The target is a DUF985 domain-containing protein from Opitutae.

Target sequence: MLWEQEVESSNLSVPTIFSSVTAEEVRDKLGLEPHPEGGWFRRTYQSEECLHLERGTRFAGTSIYYLLSGEENSVLHCLKSDEIFYYHLGCGLTLHLFDEVGYAKKSLGPDLFNGEEQQIIIEAGTTFAAEPSSRSSWCLISCSVCPGFEFEDFDWGDTHNLIMRFPEHEGLLDRLSKEPHHENS

Starting nanobody binder, numbered sequentially: QVQLVESGGGLVQAGGSLRLSCAASGATSVLKAMTWFRQAPGKEREFVAAVTLSSGSTTYLPSVKGRFTISRDNAKNTVYLQMSSLKPEDTAVYYCGGSESSGYFGARGYDYWGQGTQVTVSS

Predicted complex (target, then binder):
């Protein structure tokens, strides 16, 4: 008993601590609120420094906690700034990226030696969506936007245009464009 | 201090229309963005629409895009939400919010709130 506790203490695995924690408990603990693109978030950082860009003044950076669970998606959208995803807890997150070159799928998660990354950069102008890697679990991440997020930098994905450009991905694009709740889009 | 007062809520049949108003008073020159959020019973307050006051740029929750229109009258310091094709799931208390910074999708990004106006859409 005591020996096993000391061994577990010195070699703690983050997933073991949270195996019974629900997405609702994570949401409540962190004070997250609904995000219109899907899931739950809270802005945790907004720089005091500003950049004066051609498109207007922006904070140097902004960051959020972001939580997706079950059937929730981050639906198709695009930013005029780079966005960096940082894995924290839970299952992994699957990112679906669409640009002028093609479709790419990336896995954000803890398993560095099995095809997962703990940090993924999405370059400005990329249309993308995300979903939990397991529909029975949840994924907690942070997202940083540099230069910082403004409404004018955000566009919803044009699903019809994307289907025309990527007809082999029509089923995926239809799924990634739908809201996470009962309402029909 | 800025004060926000919503009006225009009420009971309407599904498919109907309502126009909400949010009148701002006080030190309104500090405002850079105004928003509408809504809260249904037992749910968290959620983003509906926002307008950046300097540019007029607008952003909408996807489920209301094409049905709702946010607009502003700077001379009256008033923001409107024209709602059409209303559905029972649009039933909520609608809150007007204002920010001294550029707004974003979270309620915590807004410094001022009105008391809310009830919208009820019957099936």
């Amino acid at each position: 008993m005591l020996w096993e506790q000391e061994v577990e203490s010195s070699n703690l695995s983050v997933p073991t601590i949270f195996s019974s924690v629900t997405a609702e408990e994570v949401r409540d603990k962190l004070g997250l609120e609904p995000h219109p693109e899907g899931g739950w978030f809270r802005r945790t950082y907004q720089s005091e420094e500003c950049l004066h860009l051609e498109r207007g003044t922006r904070f140097a950076g902004t960051s959020i906690y972001y939580l997706l669970s079950g059937e929730e998606n981050s639906v198709l959208h695009c930013l005029k700034s780079d966005e960096i995803f940082y894995y924290h807890l839970g299952c992994g997150l699957t990112l679906h990226l669409f640009d002028e070159v093609g479709y790419a799928k990336k896995s954000l998660g803890p398993d560095l030696f099995n095809g997962e990354e703990q940090q993924i950069i999405i370059e400005a102008g990329t249309t993308f969506a995300a979903e939990p890697s397991s529909r029975s679990s949840w994924c907690l991440i942070s997202c940083s936007v540099c230069p910082g997020f403004e409404f004018e930098d955000f566009d919803w994905g044009d699903t019809h245009n994307l289907i025309m450009r990527f007809p082999e991905h029509e089923g995926l694009l239809d799924r990634l464009s739908k809201e996470p709740h009962h309402e029909n889009s | 201090q800025v004060q926000l007062v919503e009006s225009g809520g009420g009971l309407v049949q599904a498919g109907g229309s309502l126009r909400l108003s949010c009148a701002a008073s006080g030190a309104t020159s500090v405002l850079k963005a105004m928003t509408w959020f809504r809260q249904a019973p037992g749910k968290e307050r959620e983003f509906v629409a926002a307008v950046t006051l300097s540019s007029g740029s607008t952003t909408y929750l996807p489920s209301v895009k094409g049905r709702f229109t946010i607009s502003r009258d700077n001379a009256k310091n008033t923001v409107y939400l024209q709602m059409s094709s209303l559905k029972p799931e649009d039933t909520a208390v609608y809150y007007c919010g204002g920010s001294e910074s550029s707004g974003y999708f979270g309620a915590r990004g807004y410094d001022y709130w009105g008391q809310g106006t009830q919208v009820t859409v019957s099936s």

All structures and binding outcomes here are computed predictions, and none has been measured.

## Mutant 1

Problem: Binder Ser55, in CDR2, hydrogen-bonds to target Glu152, and binder Tyr110, in CDR3, grazes target Phe151. True or false: Ser55Asp with Tyr110Trp is predicted to bind less tightly than the starting design.

Solution: True, far less tightly, and no reliable pose emerges. Aspartate may repel Glu152, though the bulkier tryptophan could also contribute. The start remains the running best.

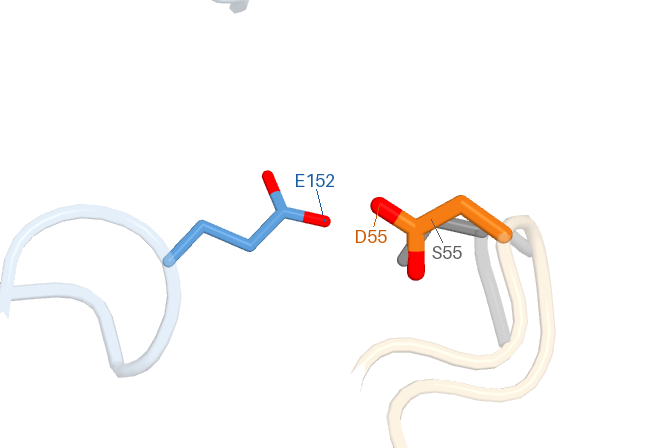
Ser55Asp beside target Glu152, with the old side chain gray, the new one orange and the target blue. Dashes in these pictures mark polar contacts in a single prediction; only those that persist from model to model count as bonds in the text.

## Mutant 2

Problem: CDR2's Thr52 brushes target Phe151 and Glu152. CDR3's Phe105 nestles among target His35, Pro36, Phe41, Phe149, Phe151 and Phe154. Assess whether Thr52Val with Phe105Trp damages predicted binding.

Solution: It doesn't; modelled binding is stable. Both residues keep their contacts, suggesting that this aromatic pocket has room for tryptophan. Neither edit is kept.

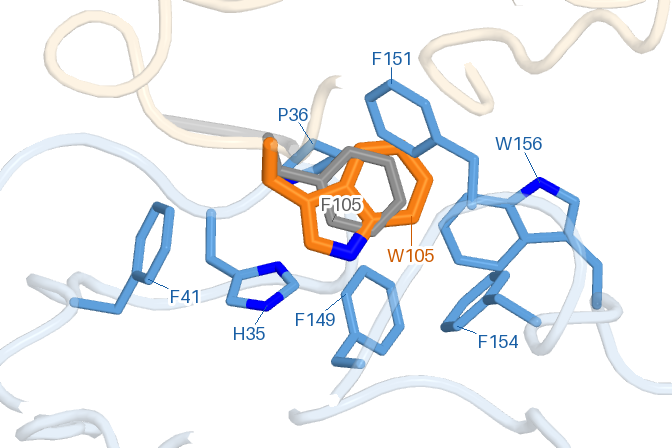
Phe105Trp among target His35, Pro36, Phe41, Phe149, Phe151 and Phe154.

## Mutant 3

Problem: Binder Phe105 occupies that pocket. May I ask whether Phe105Asn alone reduces the predicted hold?

Solution: Yes, the expected hold is greatly reduced, with no dependable pose. A small polar amide probably cannot replace a ring among hydrophobic neighbours. Phe105 stays.

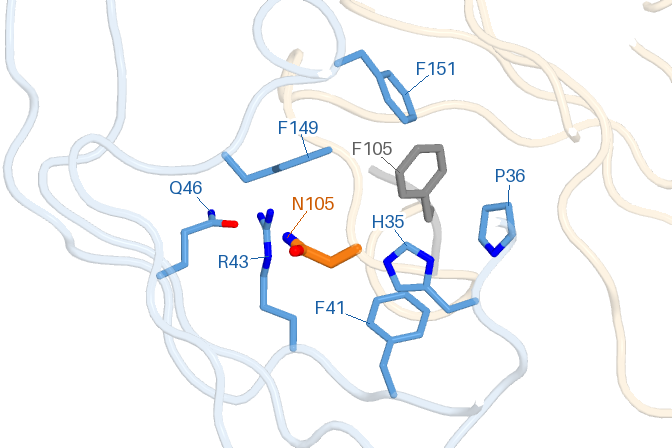
Phe105Asn near target His35, Pro36, Phe41 and Phe151.

## Mutant 4

Problem: Beside the pocket-filling Phe105, binder Gly106 skims target Glu33 and Phe41. True or false: Phe105Ile with Gly106Met is predicted to bind less tightly than the running best.

Solution: True, much less tightly, and the placement is uncertain. Isoleucine may fill the pocket poorly, or methionine may crowd the loop. Both are dropped.

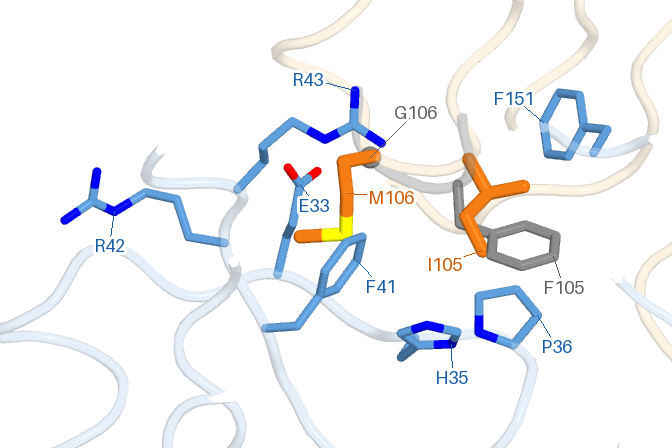
Phe105Ile and Gly106Met near target Glu33, His35 and Phe41.

## Mutant 5

Problem: Binder Phe105 sits in the pocket, and Ala107's backbone hydrogen-bonds to target Glu33. Assess whether Phe105Tyr with Ala107Pro damages predicted binding.

Solution: It does; modelled binding suffers badly, leaving no trustworthy pose. Tyrosine may bury a hydroxyl unfavorably, while proline removes a backbone NH and stiffens the loop. Neither is retained.

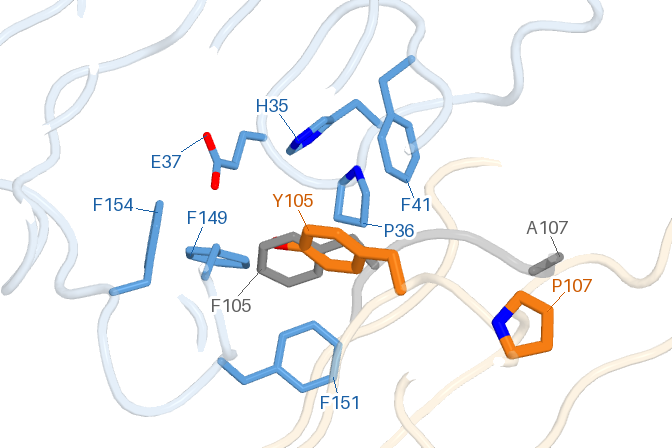
Phe105Tyr and Ala107Pro near target His35, Pro36 and Phe41.

## Mutant 6

Problem: CDR3's Ser102 rests against target Glu150 and hydrogen-bonds to it. If you don't mind my asking, does Ser102Lys loosen the predicted hold?

Solution: No, the expected hold is about the same. Lysine loses the hydrogen bond and approaches the target's positive Arg58, but forms a salt bridge with Glu152. These effects may cancel. Ser102 stays.

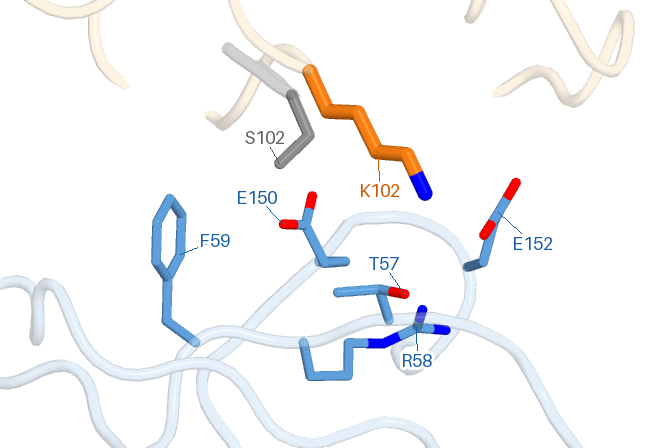
Ser102Lys near target Arg58, Glu150 and Glu152.

## Mutant 7

Problem: Binder Ser102 and Ala107 hydrogen-bond to target Glu150 and Glu33, respectively. True or false: Ser102Asn with Ala107Asn is predicted to bind less tightly.

Solution: True, by a wide margin. Without a reliable pose, contacts cannot explain why. Both are discarded.

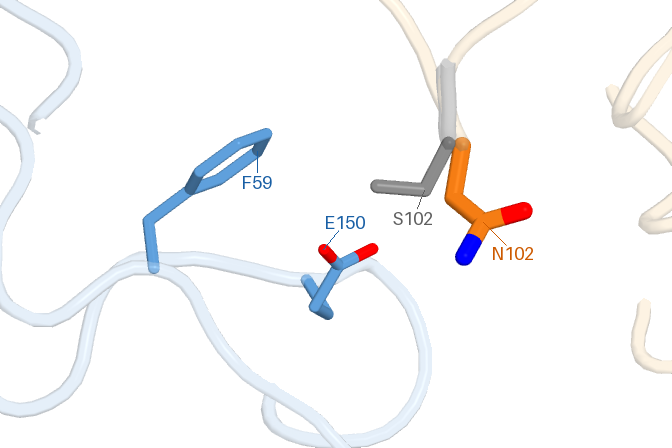
Ser102Asn near target Phe59 and Glu150.

## Mutant 8

Problem: CDR2's Ser57 leans on target Glu152, and Ser102 bonds to target Glu150. Assess whether Ser57Glu with Ser102His damages predicted binding.

Solution: It does; modelled binding suffers. Both residues still touch their partners, but histidine lacks the hydrogen bond. Since Lys102 also lacked it without net cost, placing an acid against Glu152 may matter more. Both serines stay.

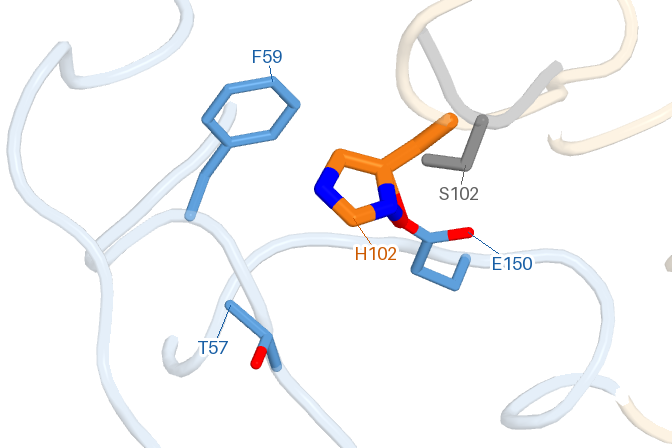
Ser102His near target Thr57, Phe59 and Glu150.

## Mutant 9

Problem: In CDR3, Gly103 grazes target Glu150 and Phe151, while Tyr104 lies against target Phe41, Arg43 and Phe149. Might I ask whether Gly103His with Tyr104Arg reduces the predicted hold?

Solution: Yes, the expected hold falls sharply, and no pose is convincing. Arginine may repel Arg43, or histidine may not fit glycine's space. Neither is kept.

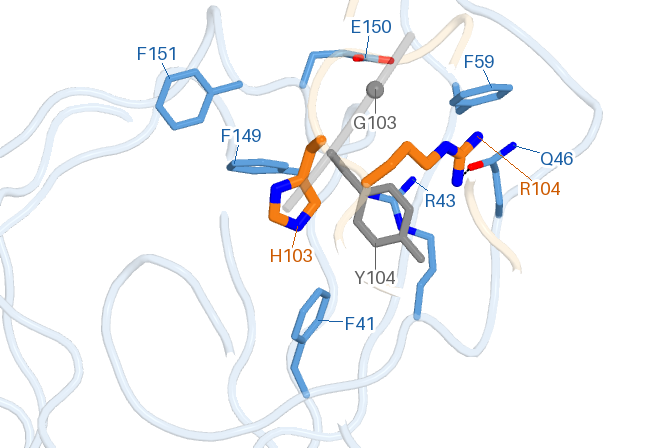
Tyr104Arg and Gly103His near target Phe41, Arg43 and Glu150.

## Mutant 10

Problem: Binder Ser55 bonds to target Glu152. CDR3's Arg108 hydrogen-bonds to target Gly31's backbone and lies against the like-charged Arg42. True or false: Ser55Ala with Arg108Tyr is predicted to bind less tightly.

Solution: True, it is predicted to be weaker. Alanine only brushes Glu152, and tyrosine rests on Glu33 and Arg42. Both hydrogen bonds vanish, and either loss could matter. The edits are dropped.

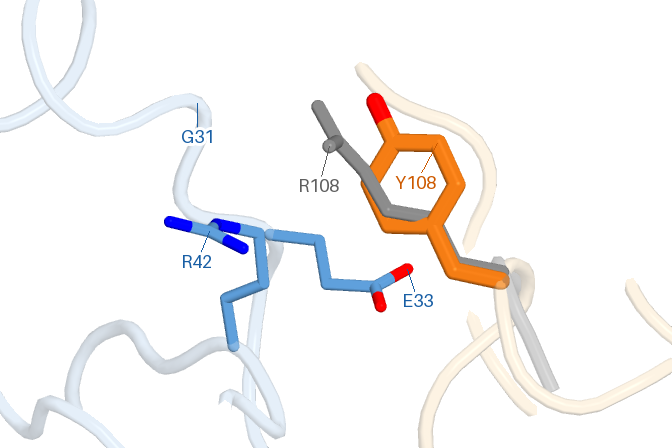
Arg108Tyr near target Gly31, Glu33 and Arg42.

## Mutant 11

Problem: Binder Phe105 fills the pocket, and Arg108 contacts target Gly31 and Arg42. Assess whether Phe105Ile with Arg108Leu damages predicted binding.

Solution: It does, severely, with no settled pose. Losing either the ring or arginine's polar tip could be responsible. Neither edit stays.

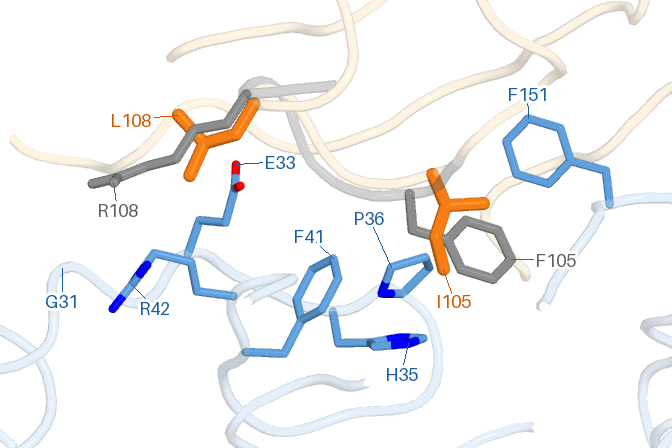
Phe105Ile and Arg108Leu near target Gly31, Phe41 and Arg42.

## Mutant 12

Problem: Binder Phe105 is in the pocket, and Gly106 skims target Glu33 and Phe41. Forgive my asking, but does Phe105Met with Gly106Leu reduce the predicted hold?

Solution: Yes, the expected hold is far weaker and the pose unresolved. Flexible methionine may replace a flat ring poorly, and leucine may crowd the loop. Both are discarded.

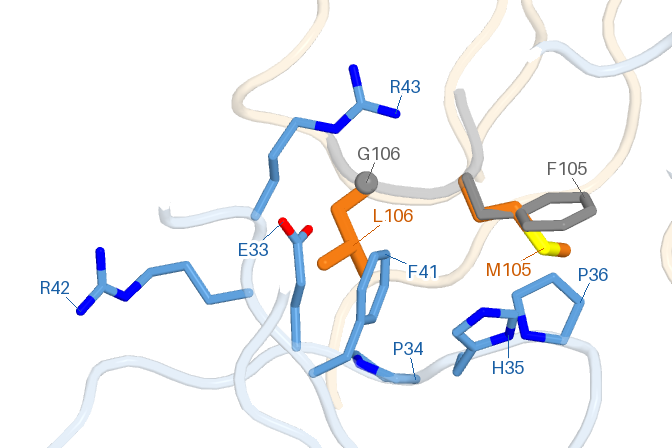
Phe105Met and Gly106Leu near target Glu33, His35 and Phe41.

## Mutant 13

Problem: Binder Ser102 bonds to target Glu150, near the pocket holding Phe105. True or false: Ser102Gly with Phe105Met is predicted to bind less tightly.

Solution: True, far less tightly, without a dependable pose. The missing ring is again a suspect, though glycine could also loosen the loop. Neither is retained.

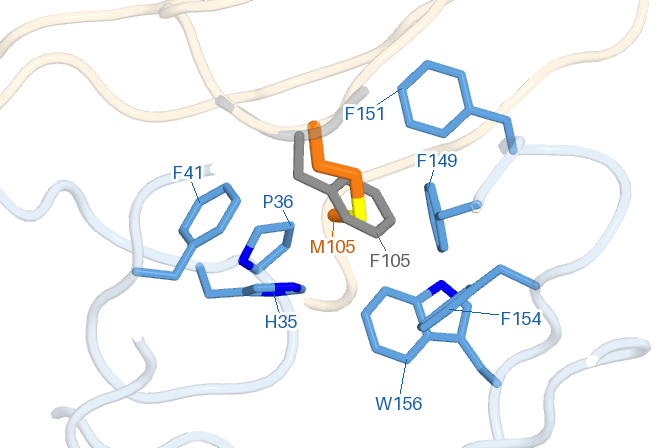
Phe105Met among target His35, Phe41, Phe149 and Phe151.

## Mutant 14

Problem: Binder Thr52 brushes target Phe151 and Glu152, and Ala107's backbone bonds to target Glu33. Assess whether Thr52Val with Ala107Glu damages predicted binding.

Solution: It doesn't; modelled binding improves. Valine now presses against Phe151 and Glu152, while glutamate keeps the backbone bond despite nearing Glu33's like charge. Hydrophobic packing may help, but valine brought no gain in mutant 2, so the credit is uncertain. This becomes the running best.

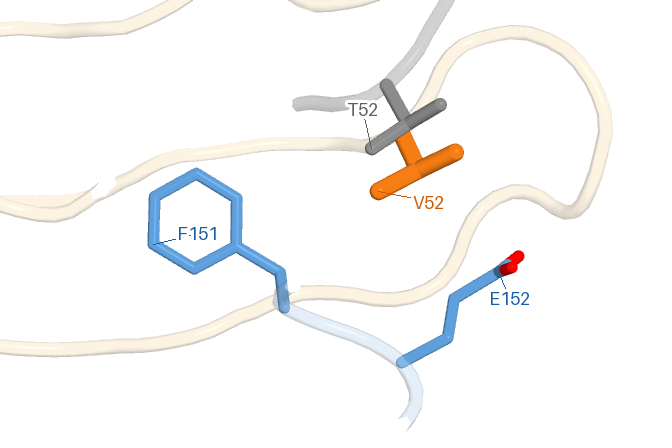
Thr52Val beside target Phe151 and Glu152.

## Mutant 15

Problem: Binder Tyr104 lies against target Phe41, Arg43 and Phe149. May I ask whether Tyr104Glu reduces the predicted hold?

Solution: No, the expected hold becomes firmer. Glutamate trades the ring's packing for a salt bridge with Arg43. Binder Gly103's backbone also bonds to Arg43, and Ser102 gains a backbone-to-backbone bond with target Phe151. Charge pairing probably helps seat the loop. Glu104 joins the running best.

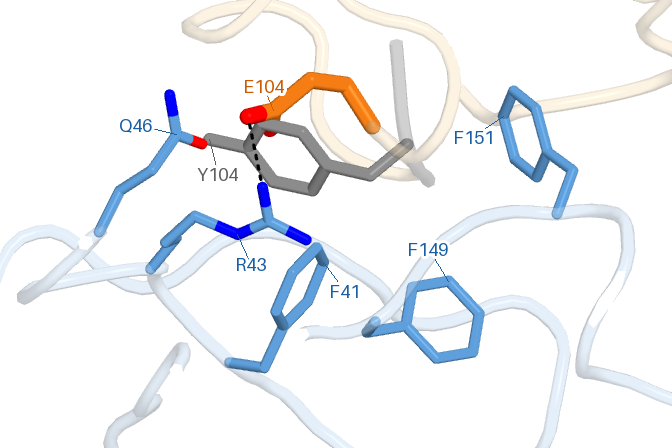
Tyr104Glu near target Phe41, Arg43 and Phe149.

## Mutant 16

Problem: Binder Arg108 now touches target Gly31, Glu33 and Arg42, hydrogen-bonding to the first two and salt-bridging Glu33. Tyr110 grazes target Phe151. True or false: Arg108Tyr with Tyr110Arg is predicted to bind less tightly than the running best.

Solution: True, much less tightly, with no reliable pose. Tyrosine cannot form that salt bridge, and Tyr110 may have been supporting the loop. Both edits are dropped.

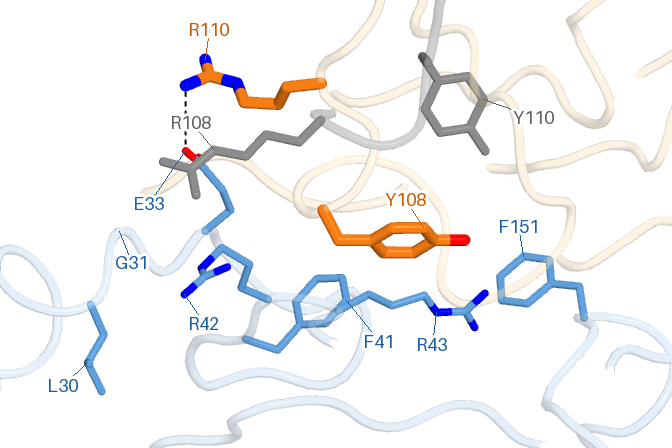
Arg108Tyr and Tyr110Arg near target Glu33, Arg42 and Phe151.

## Mutant 17

Problem: Binder Arg108 has those same partners, and Tyr110 still grazes target Phe151. Assess whether Arg108Met with Tyr110Leu damages predicted binding.

Solution: It does; modelled binding suffers greatly. Methionine still touches Glu33 and Arg42 and keeps the backbone bond to Glu33, but loses the salt bridge and the Gly31 bond. Leucine makes no lasting target contact. Packing alone may be insufficient at 108, though either edit could be responsible. Neither stays.

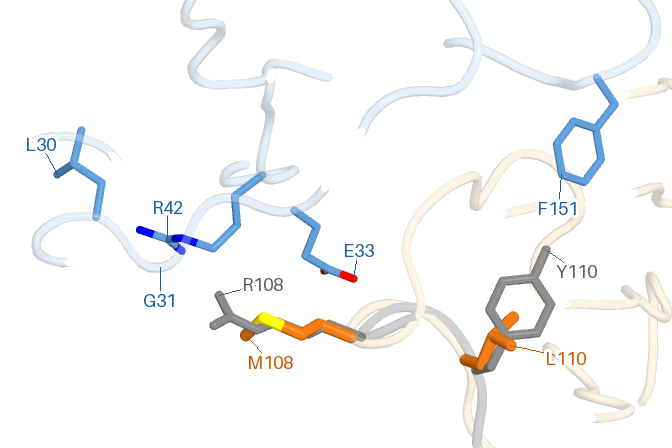
Arg108Met and Tyr110Leu near target Gly31, Glu33 and Phe151.

## Mutant 18

Problem: Binder Phe105 fills the pocket, and Glu107 bonds through its backbone to the like-charged target Glu33. I hope you don't mind my asking, but does Phe105Trp with Glu107Ala reduce the predicted hold?

Solution: No, the expected hold becomes firmer. Tryptophan touches the same pocket residues, and the restored alanine keeps the backbone bond without the opposing acid. Fuller packing, reduced repulsion or both may explain the gain. Both edits are kept.

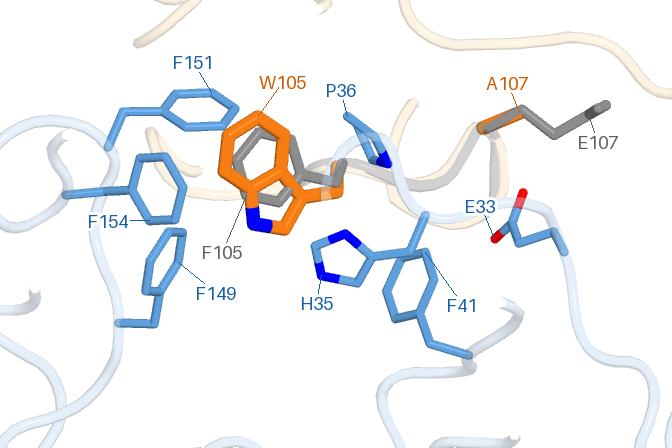
Phe105Trp and Glu107Ala near target Glu33, His35, Phe41 and Phe151.

## What the predictions favor

Mutant 18 is the overall best. It differs from the start by Thr52Val, Tyr104Glu and Phe105Trp, and is predicted to bind far better, with a confidently modelled interface.

Final sequence: QVQLVESGGGLVQAGGSLRLSCAASGATSVLKAMTWFRQAPGKEREFVAAVVLSSGSTTYLPSVKGRFTISRDNAKNTVYLQMSSLKPEDTAVYYCGGSESSGEWGARGYDYWGQGTQVTVSS

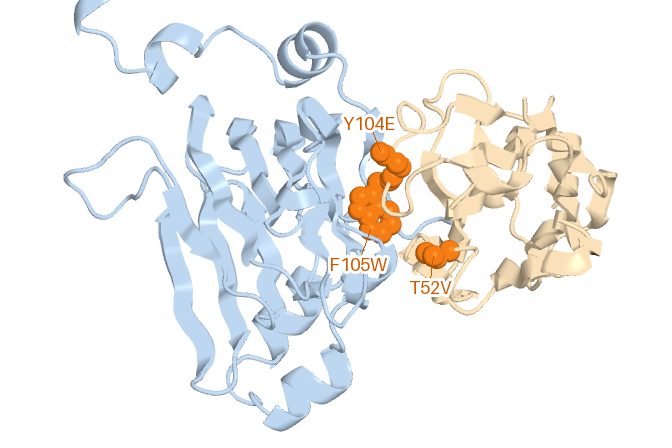
The final complex, with the target pale blue, the binder pale orange and the changed side chains as orange spheres.

The predictions favor phenylalanine or tryptophan at binder position 105, in the target's aromatic pocket, and glutamate at 104, facing target Arg43. Around these, they favor Val52 against target Phe151, Ser55 and Ser102 bonding to target Glu152 and Glu150, Ala107's backbone bonding to target Glu33, and Arg108 reaching target Gly31. The unedited framework adds support, with Glu44, Phe47, Tyr60, Leu61 and Pro62 meeting target Pro34, Pro36, Trp40, Phe151 and Trp156.

They disfavor a small polar residue at 105. On the weaker evidence of paired edits, they also disfavor aliphatic residues or tyrosine there, acids near target Glu152, a positive charge at 104, bulk in place of Gly103 or Gly106, proline at 107, and replacing Arg108 or Tyr110.